Antibody variants against NADPH-dependent 7-cyano-7-deazaguanine reductase

A tryptophan in a loop near the C-terminus marks this site on NADPH-dependent 7-cyano-7-deazaguanine reductase from Vesicomyosocius okutanii. The rest of the surface combines charged loops, strand residues and a helix bearing isoleucines. All structures and outcomes described here are computed predictions, and none has been tested experimentally.

Target sequence: MSSQPNKNLKVFDNPNIERNFIIQINMPEFTCLCPKTGQPDFATLYLEYIADKVCIELKSLKMYIWSYRSKGEFHEAVTNKILDDLIQISNPRFMRLKAIFNVRGGIYTTIIAEYQQKNWTFKTKIDLQYQG

Starting antibody Fv, numbered sequentially along each chain: VH: QVQLVQSGAEVKKPGASVKVSCKASGYKFTNGALHWVRQAPGQGLEWIGYIKPKDGETYYNQKFKNRVTMTRDTSTSTAYMELSRLRSEDTAVYYCARVTSPEGQGTGTLDIWGQGTTLTVSS VL: DIQMTQSPSSLSASVGDRVTITCKASQSLRLNPPNYLNWYQQKPGKAPKLLIYAASLLASGVPSRFSGSGSGTDFTLTISPVQAEDFATYYCQQDYSDPVTFGAGTKLELK

Computed backbone of the complex, before any changes:
């Protein structure tokens, strides 16, 4: 039984492999389930990456993100799982996922998970001020 | 068309030196790194090292460290590998290869290869 | 240095067969989650050609009958179905750490 919801993720060839450029994707309607109560958790996802050989196809990313609506996940776990799934299908030079979860019991949670490809030396400052 | 075109076959005696060239075209030469890999007759692939064309930074396989020198000429988009104190065991096909990547970085995923340069070392 | 062990050293197959070639690394190639393992095809008298990178990702223009799998230290290249043009020697290669190292190769012969 697979625990990977990345079955529908697709990629396409990076048309500009020889240039570092930042792709920013805002997904404001992320929903998953609280693993303890079964109630919906809501978040805004900010994905930023610099592609290597392939870019992530947006329609498939939308479907992949939608698949979490029925899944019970801790905030820290789901953010890292999404990051790992996206890295596994694309091996980007750099990727960061910021998840801003709506308030729950008087607490707001922001999770930031990051990956850098081995021997990554480009020093573009990717600014955490991006708010969407 | 990204291409790496190498210099022609060489025949050398033991103790001599050889300098193989690799001319790049179809991309910005200072992007990524250029690797050198050799293959002795009937044998597998053996990595020699790389050079980063932007700044000339090199990394050599320890096996070759005292005998290999890699250089480049950015004005002609050409990389060079020189191997000194040749032995009969250095008889091989020598390849240059690159990773497609931006300036100042690169992995060892070698997606473009030159045609190879045959070196024969015999007395 | 990371040692790469391929098996088998050679095999024969008919067109249409499923072929599996294995590669073992002496230490993990995983930088959680990607695996720094590549596969190359080499035909006689020609330079190697990249087939698979990051253990499982197809290089541009490579037919989907080629697939890569595995993680950590154990990796496989699968060709299904084998075509006549797939006669070649196949090499695994790690780019996890310097020096870069290759497996000894697996020769695929049509029977």
């Amino acid at each position: 039984m697979s625990s990977q919801p990345n079955k529908n993720l697709k990629v396409f060839d990076n048309p500009n492999i020889e240039r570092n450029f930042i792709i920013q994707i805002n997904m404001p309607e992320f929903t998953c389930l609280c693993p303890k109560t079964g109630q919906p958790d809501f978040a805004t996802l900010y994905l930023e990456y610099i592609a290597d050989k392939v870019c992530i196809e947006l329609k498939s990313l939308k479907m992949y993100i939608w698949s979490y609506r029925s899944k019970g996940e801790f905030h820290e776990a789901v953010t890292n799982k999404i990051l790992d799934d996206l890295i596994q299908i694309s091996n980007p030079r750099f990727m960061r996922l910021k998840a801003i979860f709506n308030v729950r019991g008087g607490i707001y949670t922001t999770i930031i998970a990051e990956y850098q490809q081995k021997n990554w030396t480009f020093k573009t400052k990717i600014d955490l001020q991006y708010q969407g | 068309q990204v291409q790496l075109v190498q210099s022609g076959a060489e025949v050398k005696k033991p103790g001599a030196s050889v300098k193989v060239s690799c001319k790049a075209s179809g991309y910005k030469f200072t992007n990524g790194a250029l690797h050198w890999v050799r293959q002795a007759p009937g044998q597998g692939l053996e990595w020699i090292g790389y050079i980063k064309p932007k700044d000339g930074e090199t990394y050599y396989n320890q096996k070759f460290k005292n005998r290999v020198t890699m250089t480049r000429d950015t004005s002609t988009s050409t990389a060079y590998m020189e191997l000194s104190r040749l032995r009969s065991e250095d008889t091989a096909v020598y390849y240059c290869a690159r990773v497609t990547s931006p300036e100042g970085q690169g992995t060892g995923t070698l997606d473009i290869w030159g045609q190879g340069t045959t070196l024969t070392v015999s007395s | 240095d990371i040692q790469m062990t391929q098996s088998p050293s050679s095999l024969s197959a008919s067109v249409g067969d499923r072929v599996t070639i294995t590669c073992k690394a002496s230490q993990s190639l995983r930088l959680n989650p990607p695996n720094y393992l590549n596969w190359y095809q080499q035909k006689p008298g020609k330079a190697p050609k990249l087939l698979i990178y990051a253990a499982s990702l197809l290089a541009s223009g490579v037919p989907s009958r080629f697939s890569g799998s595995g993680s950590g230290t154990d990796f496989t290249l699968t060709i299904s179905p084998v075509q006549a043009e797939d006669f070649a020697t196949y090499y695994c290669q790690q780019d996890y750490s310097d020096p870069v190292t290759f497996g000894a190769g697996t020769k695929l012969e049509l029977k």

At the start, the heavy chain meets target Glu18, Lys53, Arg93 and Trp120, mainly through CDR-H3. The light chain covers the target helix around Ile87 and the stretch from Tyr115 to Lys118. Each variant is built on, and compared with, the best design so far, called the template.

Variant 1 combines light-chain P34S in CDR-L1 with A54Y in CDR-L2. The proline rests against target Ile87, Asn91 and Tyr115, and the alanine against Asn91. The variant ranks lower and is set aside. The model cannot place it reliably, so its contacts are unknown. Serine may give up nonpolar packing, or tyrosine may crowd target Asn91.

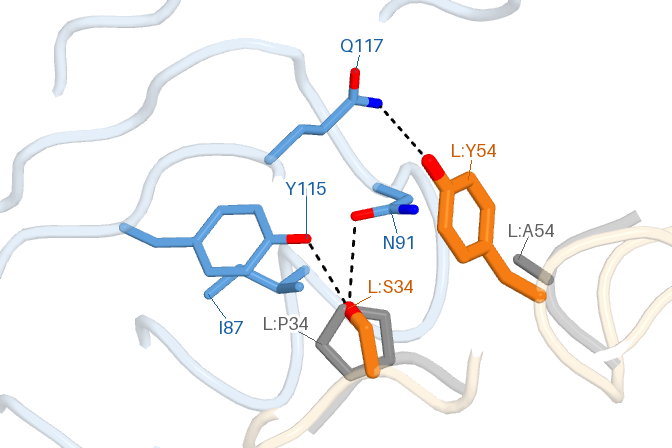
Light-chain P34S and A54Y near target Ile87, Asn91 and Tyr115, with old side chains gray, new ones orange and target residues blue. Dashes in these pictures mark polar contacts in a single prediction; a bond that most other predictions lack is treated as absent in the text.

Variant 2 makes heavy-chain S101T and T109D in CDR-H3, plus light-chain L31Y in CDR-L1. The serine grazes target Ile17, Glu18 and Arg93, the threonine at 109 lies against target Lys53, and the leucine against target Lys118. The modelled interaction gets stronger, and this becomes the template. Heavy-chain Asp109 forms a salt bridge with target Lys53, while heavy-chain Thr101 makes little contact. Light-chain Tyr31 spreads over target Tyr115, Gln117 and Lys118, although light-chain Tyr36 loses its hydrogen bond to target Tyr115. Charge pairing and broader aromatic packing could both contribute.

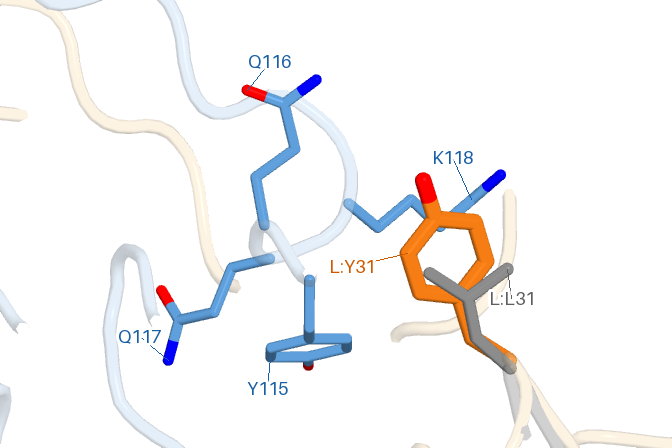
Light-chain L31Y beside target Tyr115, Gln116, Gln117 and Lys118.

Variant 3 introduces heavy-chain T100V and Q105F in CDR-H3 and light-chain L57F in CDR-L2. On the target, the threonine touches Ile17, the glutamine Trp120, and the leucine Ile89 and Ser90. By the model, this variant is far less likely to bind, and it is dropped. No dependable bound structure emerges, so no single substitution can be blamed. Nonpolar neighbors alone seem a poor guide to where more hydrophobic or bulkier side chains will fit.

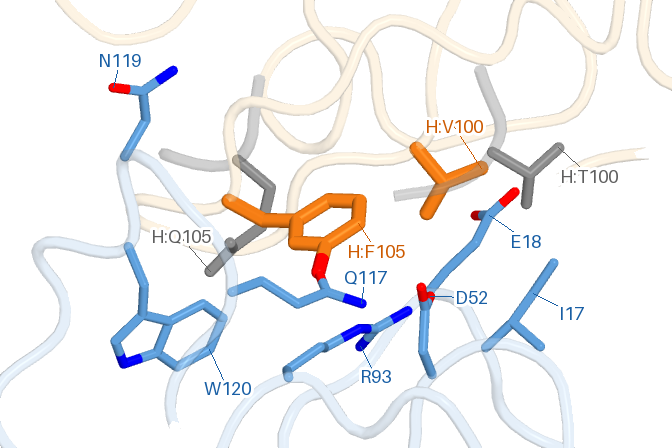
Heavy-chain Q105F and T100V with target Ile17, Glu18, Arg93 and Trp120.

Variant 4 carries only heavy-chain Q105K, replacing the glutamine that lies against target Trp120. The substitution is predicted to improve binding and is kept. The lysine gives up that packing and merely brushes target Asn119, so the contacts do not explain the gain.

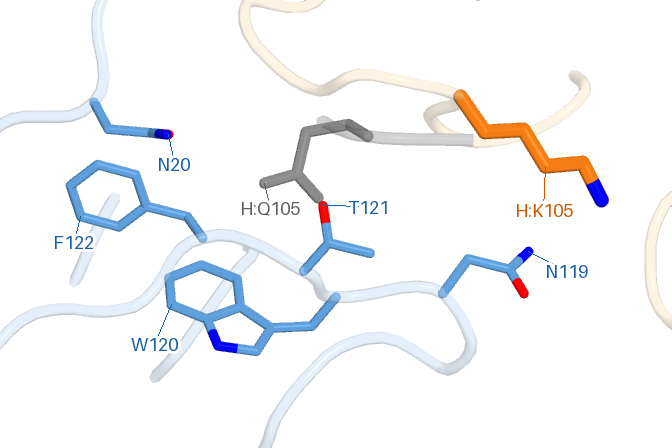
Heavy-chain Q105K near target Asn119, Trp120 and Thr121.

Variant 5 makes heavy-chain T107R in CDR-H3, where the threonine only just reaches target Gln117. It ranks about level, and the template stands. The arginine forms a salt bridge with target Asp52 and a hydrogen bond with Gln117, but also approaches the target's positive Lys53 and Arg93. Repulsion may cancel the benefit.

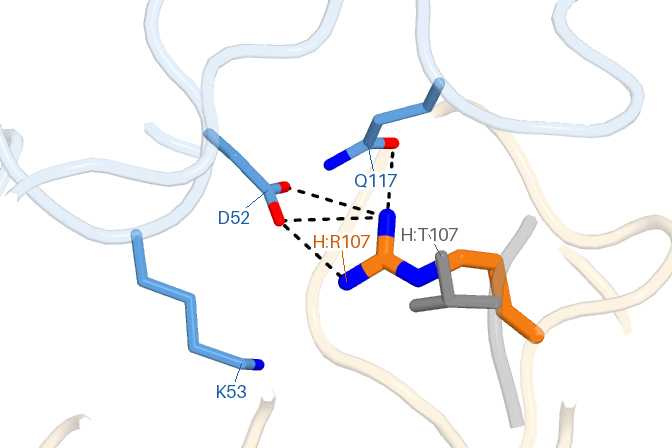
Heavy-chain T107R with target Asp52, Lys53 and Gln117.

Variant 6 pairs heavy-chain T100N and E103L in CDR-H3. The threonine sits against target Ile17 and Glu18. The glutamate hydrogen-bonds to target Asn20 and Thr121 and to the backbone of Thr121 and Phe122, and also leans on Phe122. The modelled interaction gets much weaker, and neither substitution is kept. The antibody shifts, putting the asparagine against target Lys53 and the leucine against target Glu18, Arg19 and Arg93. Heavy-chain Asn31 and Arg98 lose their polar bonds to target Glu18. Removing the glutamate may unseat the loop, though the asparagine could share responsibility.

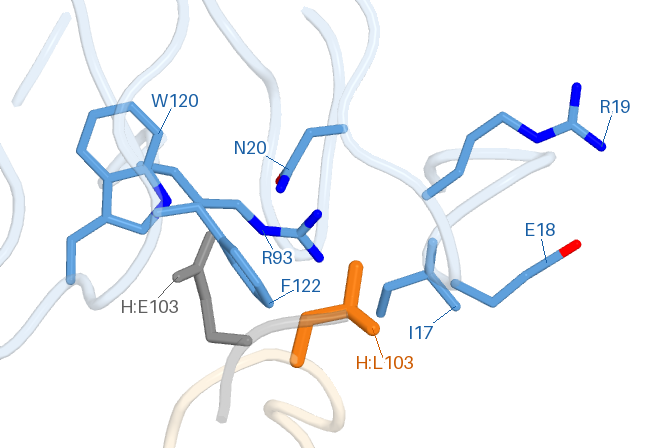
Heavy-chain E103L among target Glu18, Arg19, Asn20, Arg93 and Phe122.

Variant 7 changes CDR-H3 with heavy-chain P102E and K105N. The proline nestles among target Glu18, Arg19, Asn20 and Arg93, while the lysine skims target Asn119. This pair ranks far lower and is discarded. The glutamate touches target Asn20, Arg93 and Trp120, the asparagine makes only faint contact, and heavy-chain Arg98 loses its salt bridge to target Glu18. Lost proline rigidity, added negative charge near target Glu18 and removal of the lysine are all plausible causes.

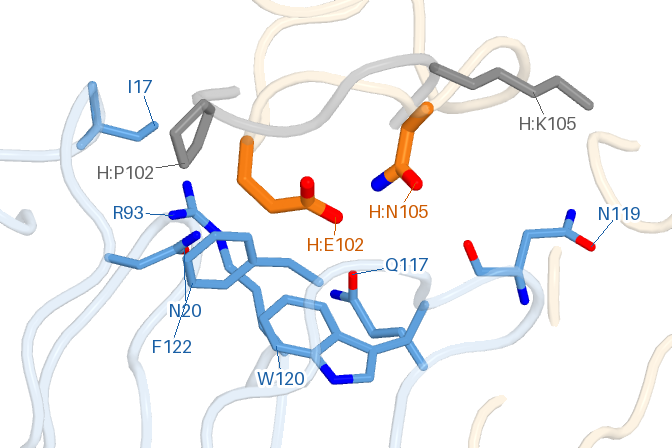
Heavy-chain P102E and K105N with target Asn20, Arg93, Asn119 and Trp120.

Variant 8 joins heavy-chain G104S in CDR-H3 to light-chain P34I. The glycine hardly meets target Thr121, and the proline contacts target Ile87, Asn91 and Tyr115. The model finds this variant more likely to bind, making it the template. The serine lightly touches target Asn119 through Thr121, and the isoleucine lies against target Ile87 and Asn91. Heavy-chain Thr101 gains a hydrogen bond to target Asp52 as CDR-H3 sheds some packing on target Ile17 and Glu18. Isoleucine may suit the nonpolar helix surface, and serine may steady CDR-H3, but their effects cannot be separated.

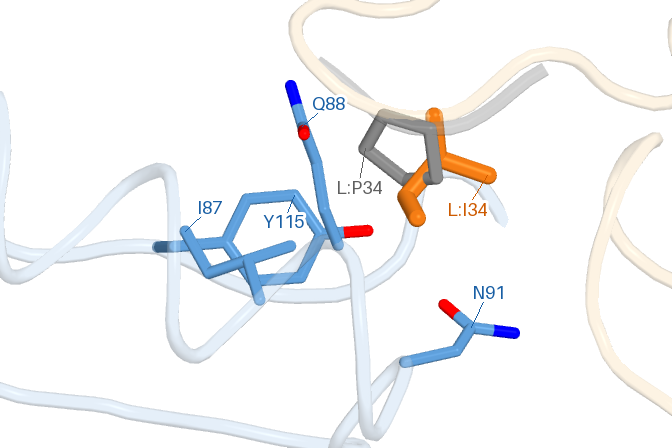
Light-chain P34I beside target Ile87, Gln88, Asn91 and Tyr115.

Variant 9 combines heavy-chain T107H with light-chain S60N in CDR-L2. The threonine now grazes target Asn119, and the serine hydrogen-bonds to target Asp13. Predicted binding is essentially unchanged, so the template stays. The histidine's backbone bonds to target Asn119, while the asparagine retains only a light touch on target Asp13. The gain and the loss may offset each other.

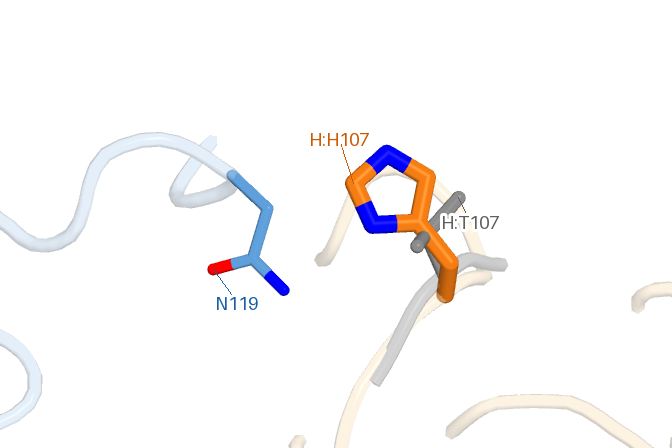
Heavy-chain T107H beside target Asn119.

Variant 10 applies heavy-chain T107R to the current template, whose threonine has only that marginal contact with target Asn119. The ranking hardly moves, and threonine is retained. Arginine again bonds to target Asp52 and Gln117 while sitting near target Lys53, and heavy-chain Thr101 loses its own bond to Asp52. The salt bridge probably replaces an existing interaction, with some repulsion attached.

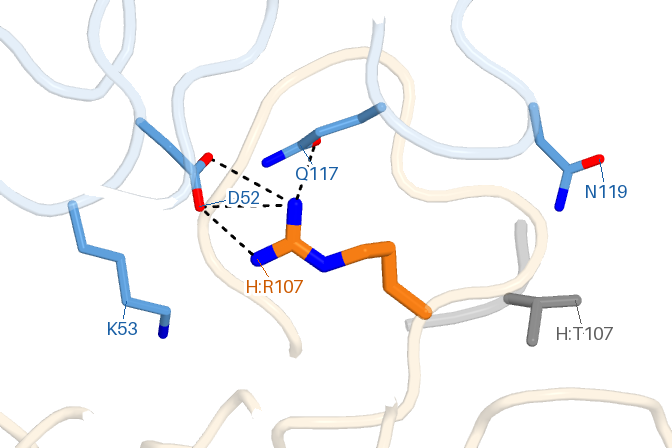
Heavy-chain T107R with target Asp52, Lys53, Gln117 and Asn119.

Variant 11 makes light-chain N32R in CDR-L1, where the asparagine scarcely reaches target Asp84 and Tyr115. It ranks slightly higher and is carried forward. The arginine lies against target Asp84 and forms a salt bridge with it. A longer, positive side chain likely suits this acidic spot on the helix.

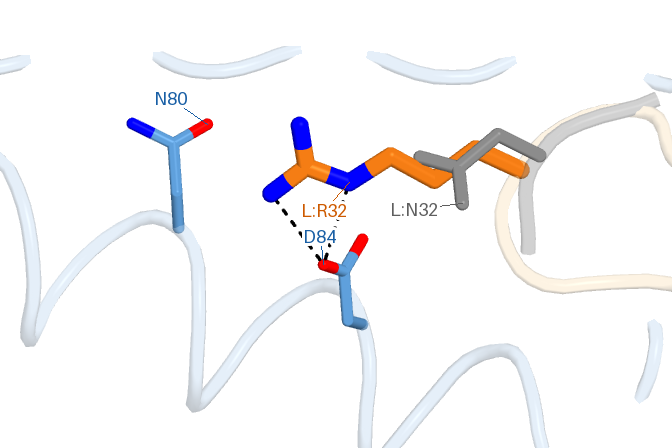
Light-chain N32R near target Asn80 and Asp84.

Variant 12 introduces light-chain A54L, replacing an alanine now in faint contact with target Asn91. The modelled interaction is about as strong as before, and alanine stays. Leucine packs more fully against target Asn91, but heavy-chain Thr101 loses contact with target Asp52 and Arg93. There appears to be room for leucine, without any net benefit.

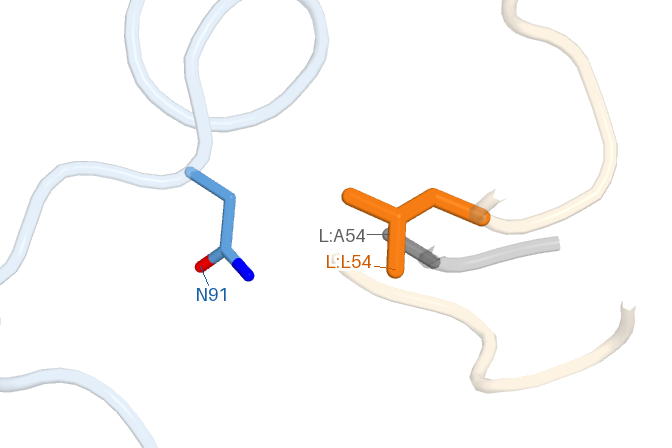
Light-chain A54L beside target Asn91.

Variant 13 makes light-chain Y96W in CDR-L3. The tyrosine rests on target Lys118 and hydrogen-bonds to it through its own backbone. By the model, binding is about equally likely, and the template is unchanged. Tryptophan reproduces these contacts, presumably because either ring can cover the lysine and the bond needs only the backbone.

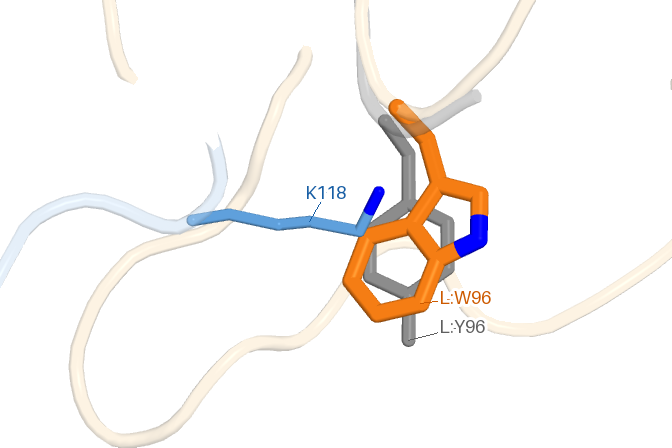
Light-chain Y96W beside target Lys118.

Variant 14 pairs heavy-chain K28T in CDR-H1 with light-chain A59Q in CDR-L2. The lysine's backbone bonds to target Glu18, and the alanine has no consistent target contact. Together they are predicted to improve binding slightly, and both are kept. Threonine preserves the backbone bond and adds a side-chain bond to target Glu18. Glutamine hydrogen-bonds to target Lys53, which loses its salt bridge with heavy-chain Asp111. That exchange may limit the gain, which could come from either substitution.

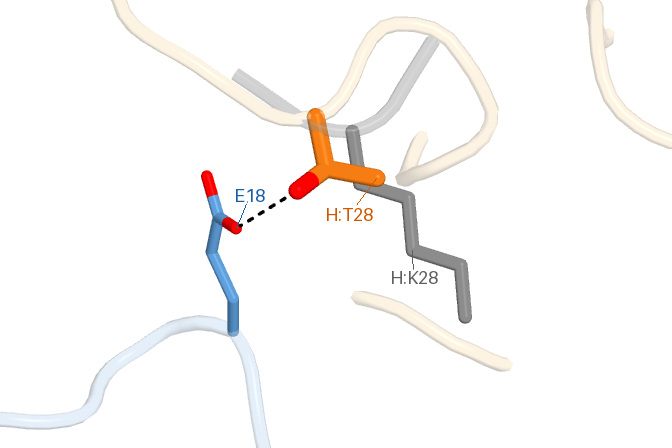
Heavy-chain K28T beside target Glu18.

Variant 14 is the best design overall, ranking far above the start with a confidently predicted interface. It carries heavy-chain K28T, S101T, G104S, Q105K and T109D, and light-chain L31Y, N32R, P34I and A59Q.

Final sequence: VH: QVQLVQSGAEVKKPGASVKVSCKASGYTFTNGALHWVRQAPGQGLEWIGYIKPKDGETYYNQKFKNRVTMTRDTSTSTAYMELSRLRSEDTAVYYCARVTTPESKGTGDLDIWGQGTTLTVSS VL: DIQMTQSPSSLSASVGDRVTITCKASQSLRYRPINYLNWYQQKPGKAPKLLIYAASLLQSGVPSRFSGSGSGTDFTLTISPVQAEDFATYYCQQDYSDPVTFGAGTKLELK

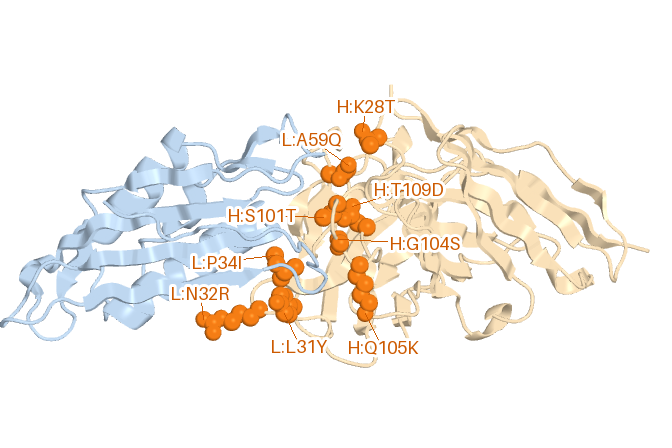
The whole final complex, with the target pale blue, the binder pale orange and side chains that differ from the start as orange spheres.

The predictions favor an interface carried by CDR-H3 and CDR-L1. In the heavy chain, this means proline at 102 against target Arg93, then glutamate, serine and lysine at 103 to 105, whose backbone bonds to target Asn119, Thr121 and Phe122. An acid at heavy-chain 109 meets target Lys53, and small hydroxyl side chains at heavy-chain 28 and 101 meet target Glu18 and Asp52. In the light chain, the favored pattern is aromatics at 31, 36 and 96 around target Lys118, a positive charge at 32 for target Asp84, and nonpolar residues at 33, 34 and 57 over target Ile87 and Ile89. Among the retained substitutions, only heavy-chain Q105K and light-chain N32R are supported individually.

The predictions disfavor the combinations that replace heavy-chain Thr100, Pro102 or Glu103, as well as light-chain serine at 34 paired with tyrosine at 54. They give no clear reward for light-chain leucine at 54 or tryptophan at 96, or for a heavy-chain arginine at 107 that reaches target Asp52 while sitting beside target Lys53.